# A Minibinder Against a Pseudomonas TetR/AcrR Family Regulator

The starting design was a 63-residue minibinder with three helices, and it had no reliably defined position on its target, a Pseudomonas protein containing a TetR/AcrR family regulator C-terminal domain. All structures and outcomes described here were computed, not measured.

Target sequence: AGCQQSFAPQALLEGVEGSVEDQLMAVGTSLLRTLLRPDVSSIEAMVMADKTSHNALSKRHYEAGAAHVIADIDALLRQLHAKALLNVPDPLQAARLFAALFKGSDLLMIARFDQARAEDEIESYCRSAVAMFIAAHGRSDHAG

Starting binder: MSEALREALLEFFDVIPPGTVYDKLGEFFVRRDRRGDDEADEEELAEFLRAAVERQRRRRAAQ

Predicted complex (target, then binder):
């Protein structure tokens, strides 16, 4: 039932509350669940197969999807940094890396032959990815 | 992929709000699966995409 909820950039940030971990978990699980949808992966495959010399389709696909996701994460990380809840001196780059933890997951490969296994592992994978991200950004080094 | 599908995808990604793009695409693939038909071809997808774009444009014009 909940798997069919849309991944909307504005909805992604609206209503995201709680600890740093809760907020990053909400974003990460939403992103990974979207990426694991067979229909999403089918469209990505079609876009990747387009060999036209200008790659206009790739550009539009990026702008309609990943660019918005990264921008939303960037905005969230800037807020957490301003509140000293994370130390994120380069929020845009950190947003790109955070998104990559899910886009680069081998669960996306596993889903091609065992969708149910990939879906069952989402929560555990995301907790580990978020924990690692927080550990890398978990210190406020303000000496004063 | 056919030129018609490429053009439909370009317009679709440009016009449809980014947060709803994948929900709209999901509607097509659910419909195809319900028919049990593996041969949903590029024409059928292109037509679906153009209809979604036209509906979105009419919605915006009415505001």

Every mutation was made in the binder, on the running best, which was initially the starting design.

## Candidate 1: F13Q/L45Q

Glutamine replaced F13 in helix 1 and L45 in helix 3, neither of which had assignable contacts. The predicted direction for binding was downward. Placement remained uncertain, and losing two hydrophobic side chains may have weakened either the core or a potential binding face.

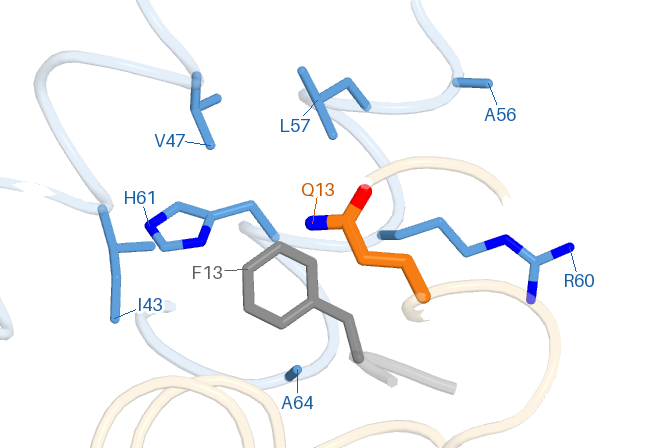
F13Q near target I43, L57 and H61, with the old side chain gray, the new one orange and target residues blue. Throughout, dashed lines are the polar contacts of just the one model drawn; the description keeps to bonds found in a majority of the models.

## Candidate 2: P18G

Flexible glycine replaced P18 in helix 2, whose partners were likewise undefined. Were the binder to take on P18G, the expected result would be essentially no change in binding. The candidate still lacked a settled position and was not kept.

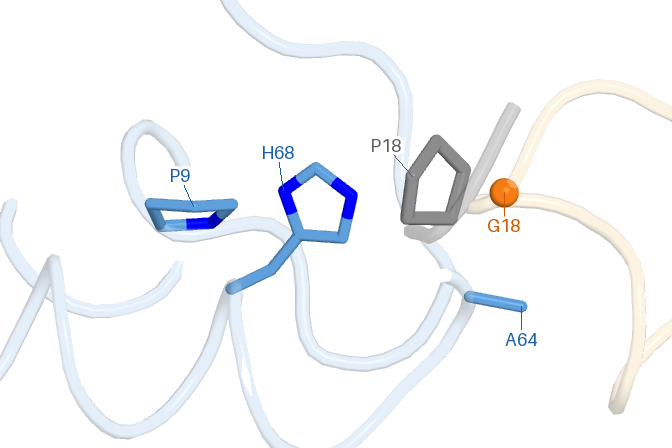
P18G near target P9, A64 and H68.

## Candidate 3: L10I

L10 in helix 1, also without known partners, became its isomer isoleucine. Under L10I, predicted affinity went up. A defined complex emerged, with I10 against target A56 and L57, suggesting that the β-branched shape suited this nonpolar patch. This became the running best.

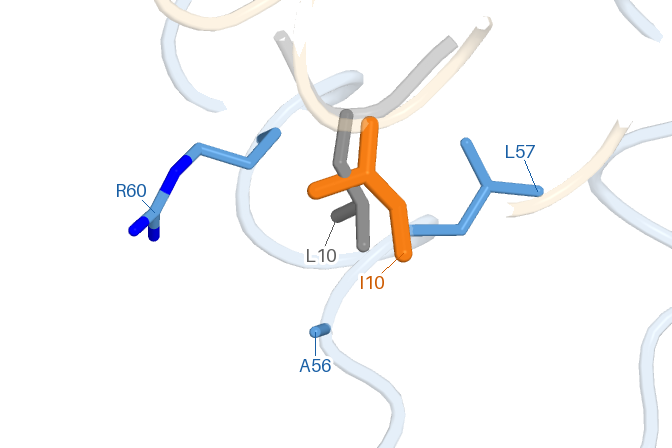
L10I beside target A56, L57 and R60.

## Candidate 4: R6L/Y22H

R6 in helix 1 had formed a salt bridge with target D50 and touched L57. Y22 in helix 2 had packed against target V40 and hydrogen-bonded to E44, H61 and the R37 backbone. Owing to R6L/Y22H, the modelled complex weakened sharply. Its defined placement vanished. Leucine cannot form a salt bridge and histidine has less reach than tyrosine, so either could have been responsible.

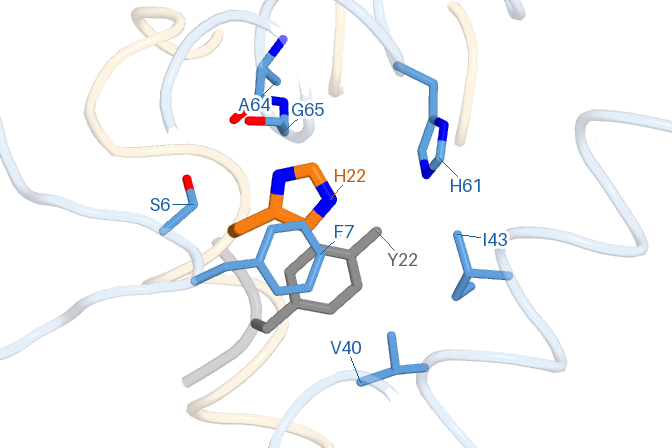
Y22H among target V40, I43 and H61.

## Candidate 5: M1H

The N-terminal M1 had rested on target M46 and L57. The M1H variant, set against the running best, was a weaker predicted binder. It could not be placed reliably, perhaps because a polar ring fitted these greasy neighbours less well than flexible methionine.

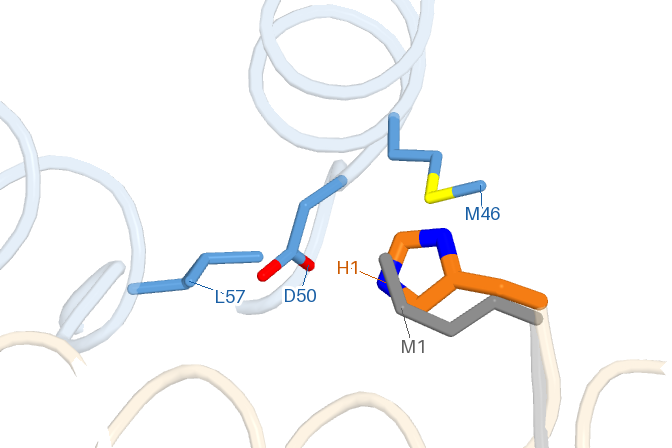
M1H near target M46, D50 and L57.

## Candidate 6: T20K/R35L

Neither T20 in helix 2 nor the loop residue R35 had held a lasting contact with the target. The predicted effect of T20K/R35L was about nil. K20 remained uninvolved, while L35 reached target M46 without evident benefit. The pair was not kept.

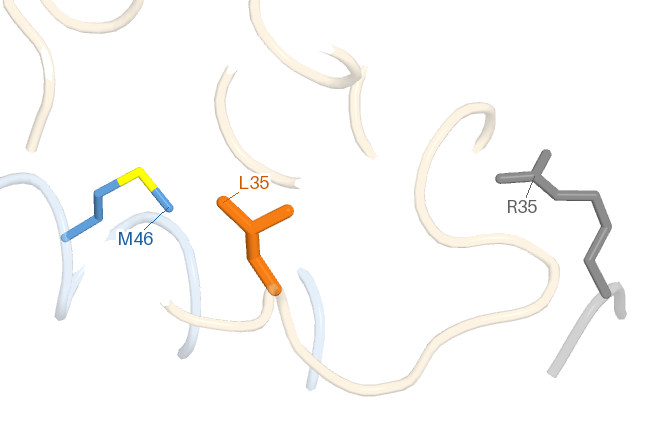
R35L beside target M46, with the old binder laid onto the new pose.

## Candidate 7: P18L/Y22W

P18 had lain against target A64 and H68, while Y22 had engaged target R37, V40, E44 and H61. With P18L/Y22W, the expected result was little change in binding. L18 retained proline's partners, and W22 packed against target G2, I43 and H61 and hydrogen-bonded to the A64 backbone. The larger ring may have traded one set of contacts for a comparable one. The running best stood.

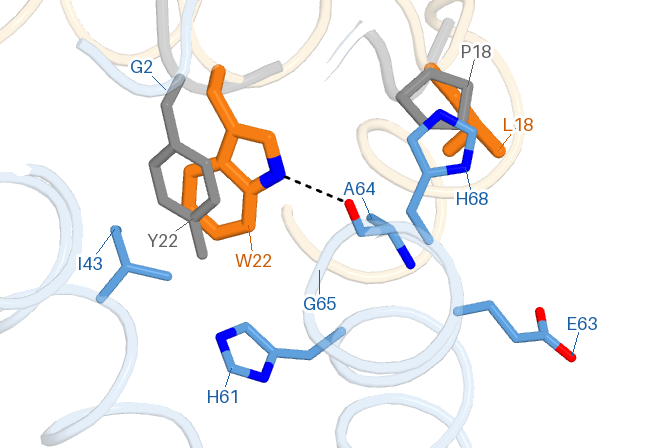
P18L/Y22W among target I43, H61, A64 and H68.

## Candidate 8: V15I/K24I/L25I/D37P

L25 in helix 2 had touched target I43, whereas V15 in helix 1, K24 in helix 2 and the loop residue D37 had no persistent partners. Under these four mutations, computed affinity rose. I25 stayed on target I43, P37 settled against target S42 and M46, and I15 and I24 remained uninvolved. The binder shifted, so that its L5 met target M46 in place of its L45. A stiffer, less polar loop may have helped, though no mutation was isolated. All four were carried forward.

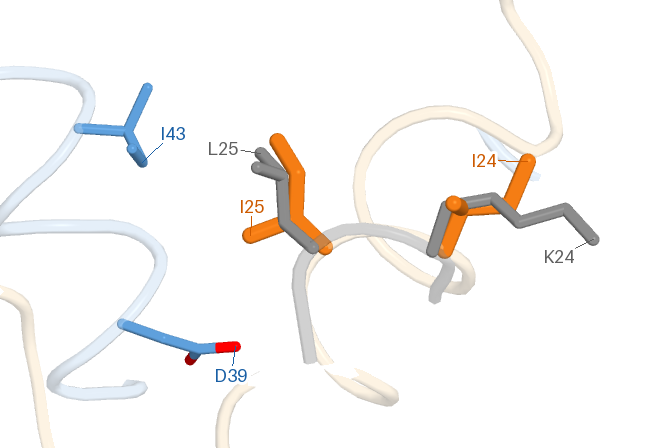
K24I/L25I near target D39 and I43.

## Candidate 9: L5R/R6Y

In helix 1, L5 had packed against target M46, and R6 had lain on target D50 and T52, making a salt bridge and a hydrogen bond respectively. Owing to L5R/R6Y, the predicted complex weakened greatly. No dependable arrangement remained, plausibly because charge had been added beside a nonpolar partner and removed beside an acidic one.

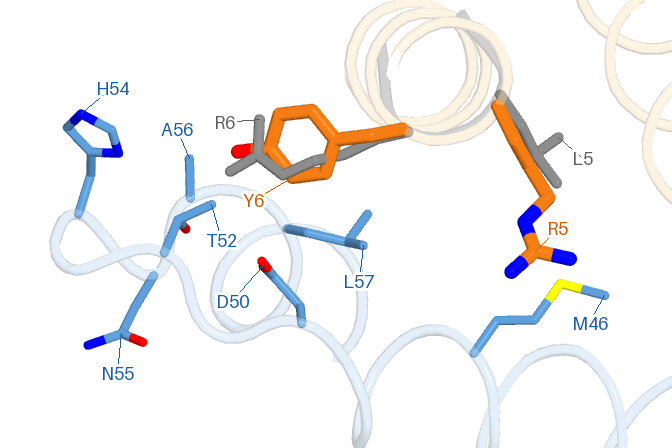
L5R/R6Y near target M46, D50 and T52.

## Candidate 10: L5A/D23E/F29G/E42Q

L5 had rested on target M46. In helix 2, D23 had grazed target R37 and F29 had packed against target D39, while E42 in helix 3 had no regular partner. This variant was a weaker predicted binder than the running best.

A5 only brushed target M46, which Q42 now reached, and E23 and G29 held no stable contacts. As the binder shifted, its Y22 exchanged target I43 and H61 for T34, its I25 gained target D39, and its L45 gained target I43. These additions apparently did not make up for trimming two hydrophobic side chains.

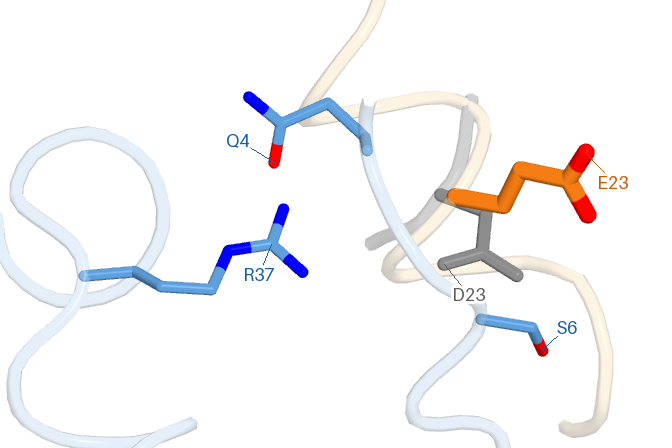
D23E near target Q4, S6 and R37.

## Candidate 11: L5Y/D23F

Aromatic rings replaced L5, on target M46, and D23, at the fringe of target R37. Predicted binding moved steeply downward. The binder lost its defined position. Crowding at either site was possible, but there were no reliable contacts to show it.

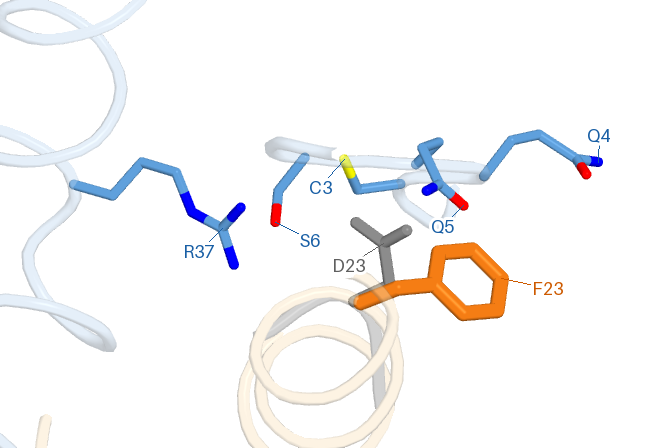
D23F near target Q4, S6 and R37.

## Candidate 12: D14K/L45F

D14 in helix 1 had packed against target R60 and formed a salt bridge with it, while L45 had only skimmed target I43. With D14K/L45F, the expected result was an improvement in binding. F45 packed against target I43, and K14 still lay on target R60 despite their like charges. Fuller hydrophobic packing may have outweighed the lost salt bridge, although the mutations were not tested separately. Both entered the running best.

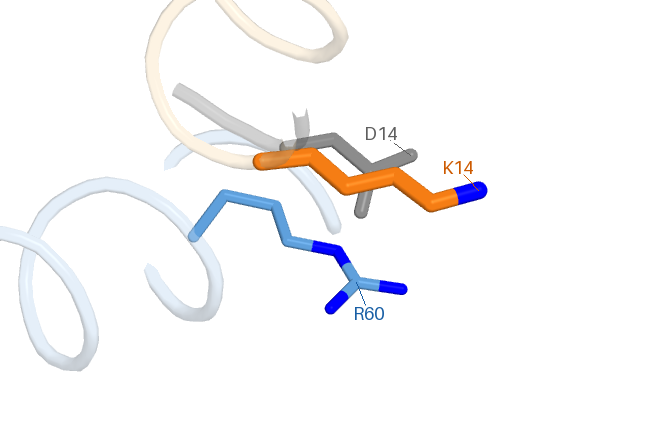
D14K beside target R60.

## Candidate 13: R34I/A40I

The loop residues R34 and A40 had made no sustained contact with the target. Under R34I/A40I, predicted affinity went up substantially. I40 packed against target M46, and I34 lightly touched target P38. Binder Y22 and G26 gained contacts with target D39, and binder F29 with target P38. Hydrogen bonds from binder Y22 to target H61 and binder R35 to target D39 disappeared, as did binder P37's contact with target I43. Together, the isoleucines seemingly seated the loop and helix 2 better, and both were kept.

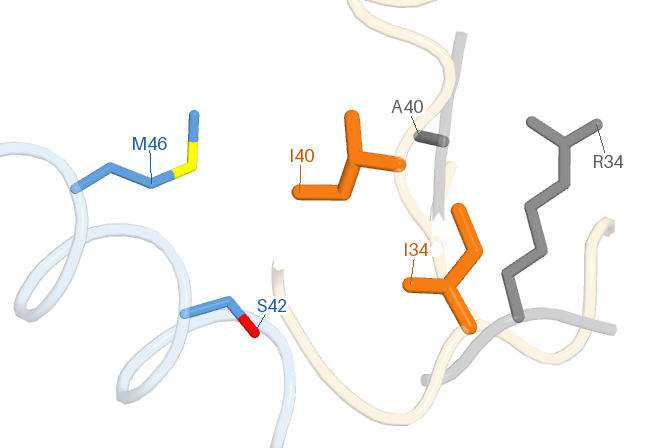
R34I/A40I near target S42 and M46.

## Candidate 14: K14E/Y22L/G26E/P37K

K14 had lain on target R60, and P37 on target S42 and M46. In helix 2, Y22 had packed against target D39, V40 and I43, and Y22 and G26 had made backbone hydrogen bonds with target R37 and D39 respectively. Owing to these mutations, the modelled complex weakened markedly.

E14 restored the salt bridge with target R60, both backbone bonds survived, and K37 touched target S42, A45 and M46, hydrogen-bonding to the first. However, L22 exchanged tyrosine's packing partners for target F7, and binder P18 left target A64. Lost aromatic packing was one plausible cause, and placing acidic E26 near target D39 was another.

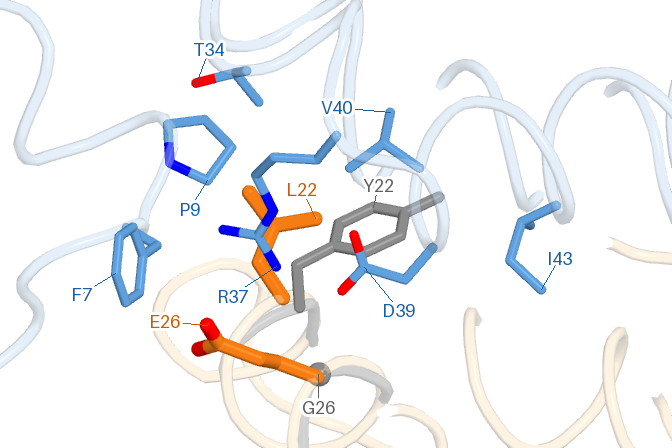
Y22L/G26E among target F7, R37, D39, V40 and I43.

## Candidate 15: F13G/Y22R

F13 had nestled among target I43, L57, R60, H61 and A64, while Y22 had engaged target R37, D39, V40 and I43. The F13G/Y22R variant was a far weaker predicted binder. G13 merely grazed target R60, and R22 packed only against target F7. Binder R6 lost its hydrogen bond to target T52, binder P18 left target A64, and binder K14's charge moved away from target R60. Removing both rings probably hollowed out the interface.

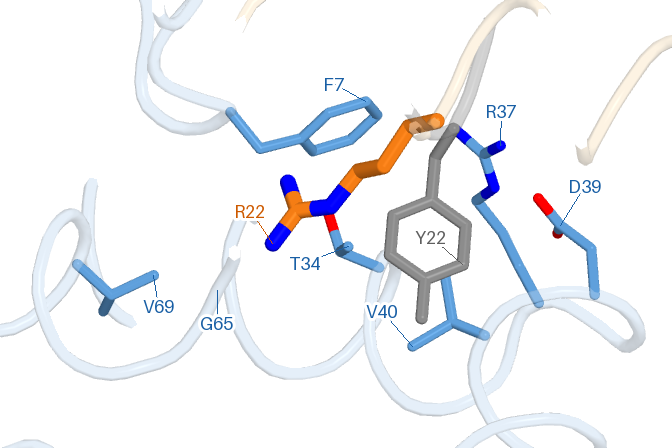
Y22R near target F7, R37, D39 and V40.

## Candidate 16: R6H/I10Y/F13D/P18A

R6 had bonded to target D50 and T52, I10 had packed against target A56 and L57, F13 had filled the site between target I43 and A64, and P18 had touched target A64 and H68. The predicted direction for binding was sharply downward. No clear placement survived. A carboxylate in phenylalanine's largely nonpolar site was a likely liability, but any of the four mutations could have contributed.

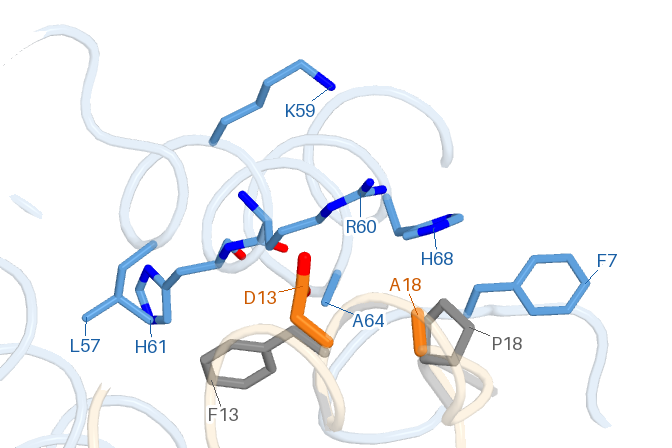
F13D/P18A near target L57, R60, H61, A64 and H68, with the variant laid onto the earlier design's pose.

## What the target wants from a binder

Candidate 13 was the best overall, carrying L10I/D14K/V15I/K24I/L25I/R34I/D37P/A40I/L45F. It had a confidently modelled interface and far better predicted binding than the start.

Final binder: MSEALREALIEFFKIIPPGTVYDIIGEFFVRRDIRGPDEIDEEEFAEFLRAAVERQRRRRAAQ

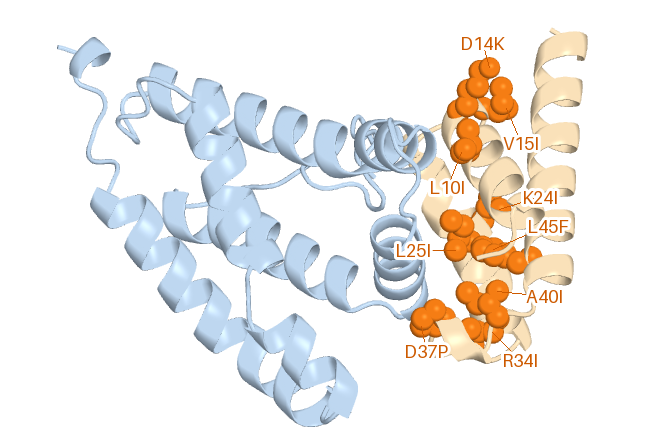
The final complex, with the target pale blue, the binder pale orange and side chains that differ from the start as orange spheres.

The predictions favored broad hydrophobic coverage of the target's helices. Binder F13 lay centrally, with I10 against target A56 and L57 and a large aromatic residue at binder position 22. Binder M1, L5, P37 and I40 surrounded target M46, binder I25 and F45 covered target I43, and binder F29 lay along target P38, D39 and S42. The favored polar anchor was binder R6, paired with target D50 and T52, whereas a salt bridge to target R60 appeared dispensable. Binder position 18 tolerated leucine when paired with W22.

The predictions disfavored histidine at binder position 1 and candidates that replaced L5 or R6, stripped the rings from F13 or F29, or put histidine, leucine or arginine at position 22. Only L10I and M1H produced a clear predicted change on their own, so the other preferences remained inferences from combined mutations.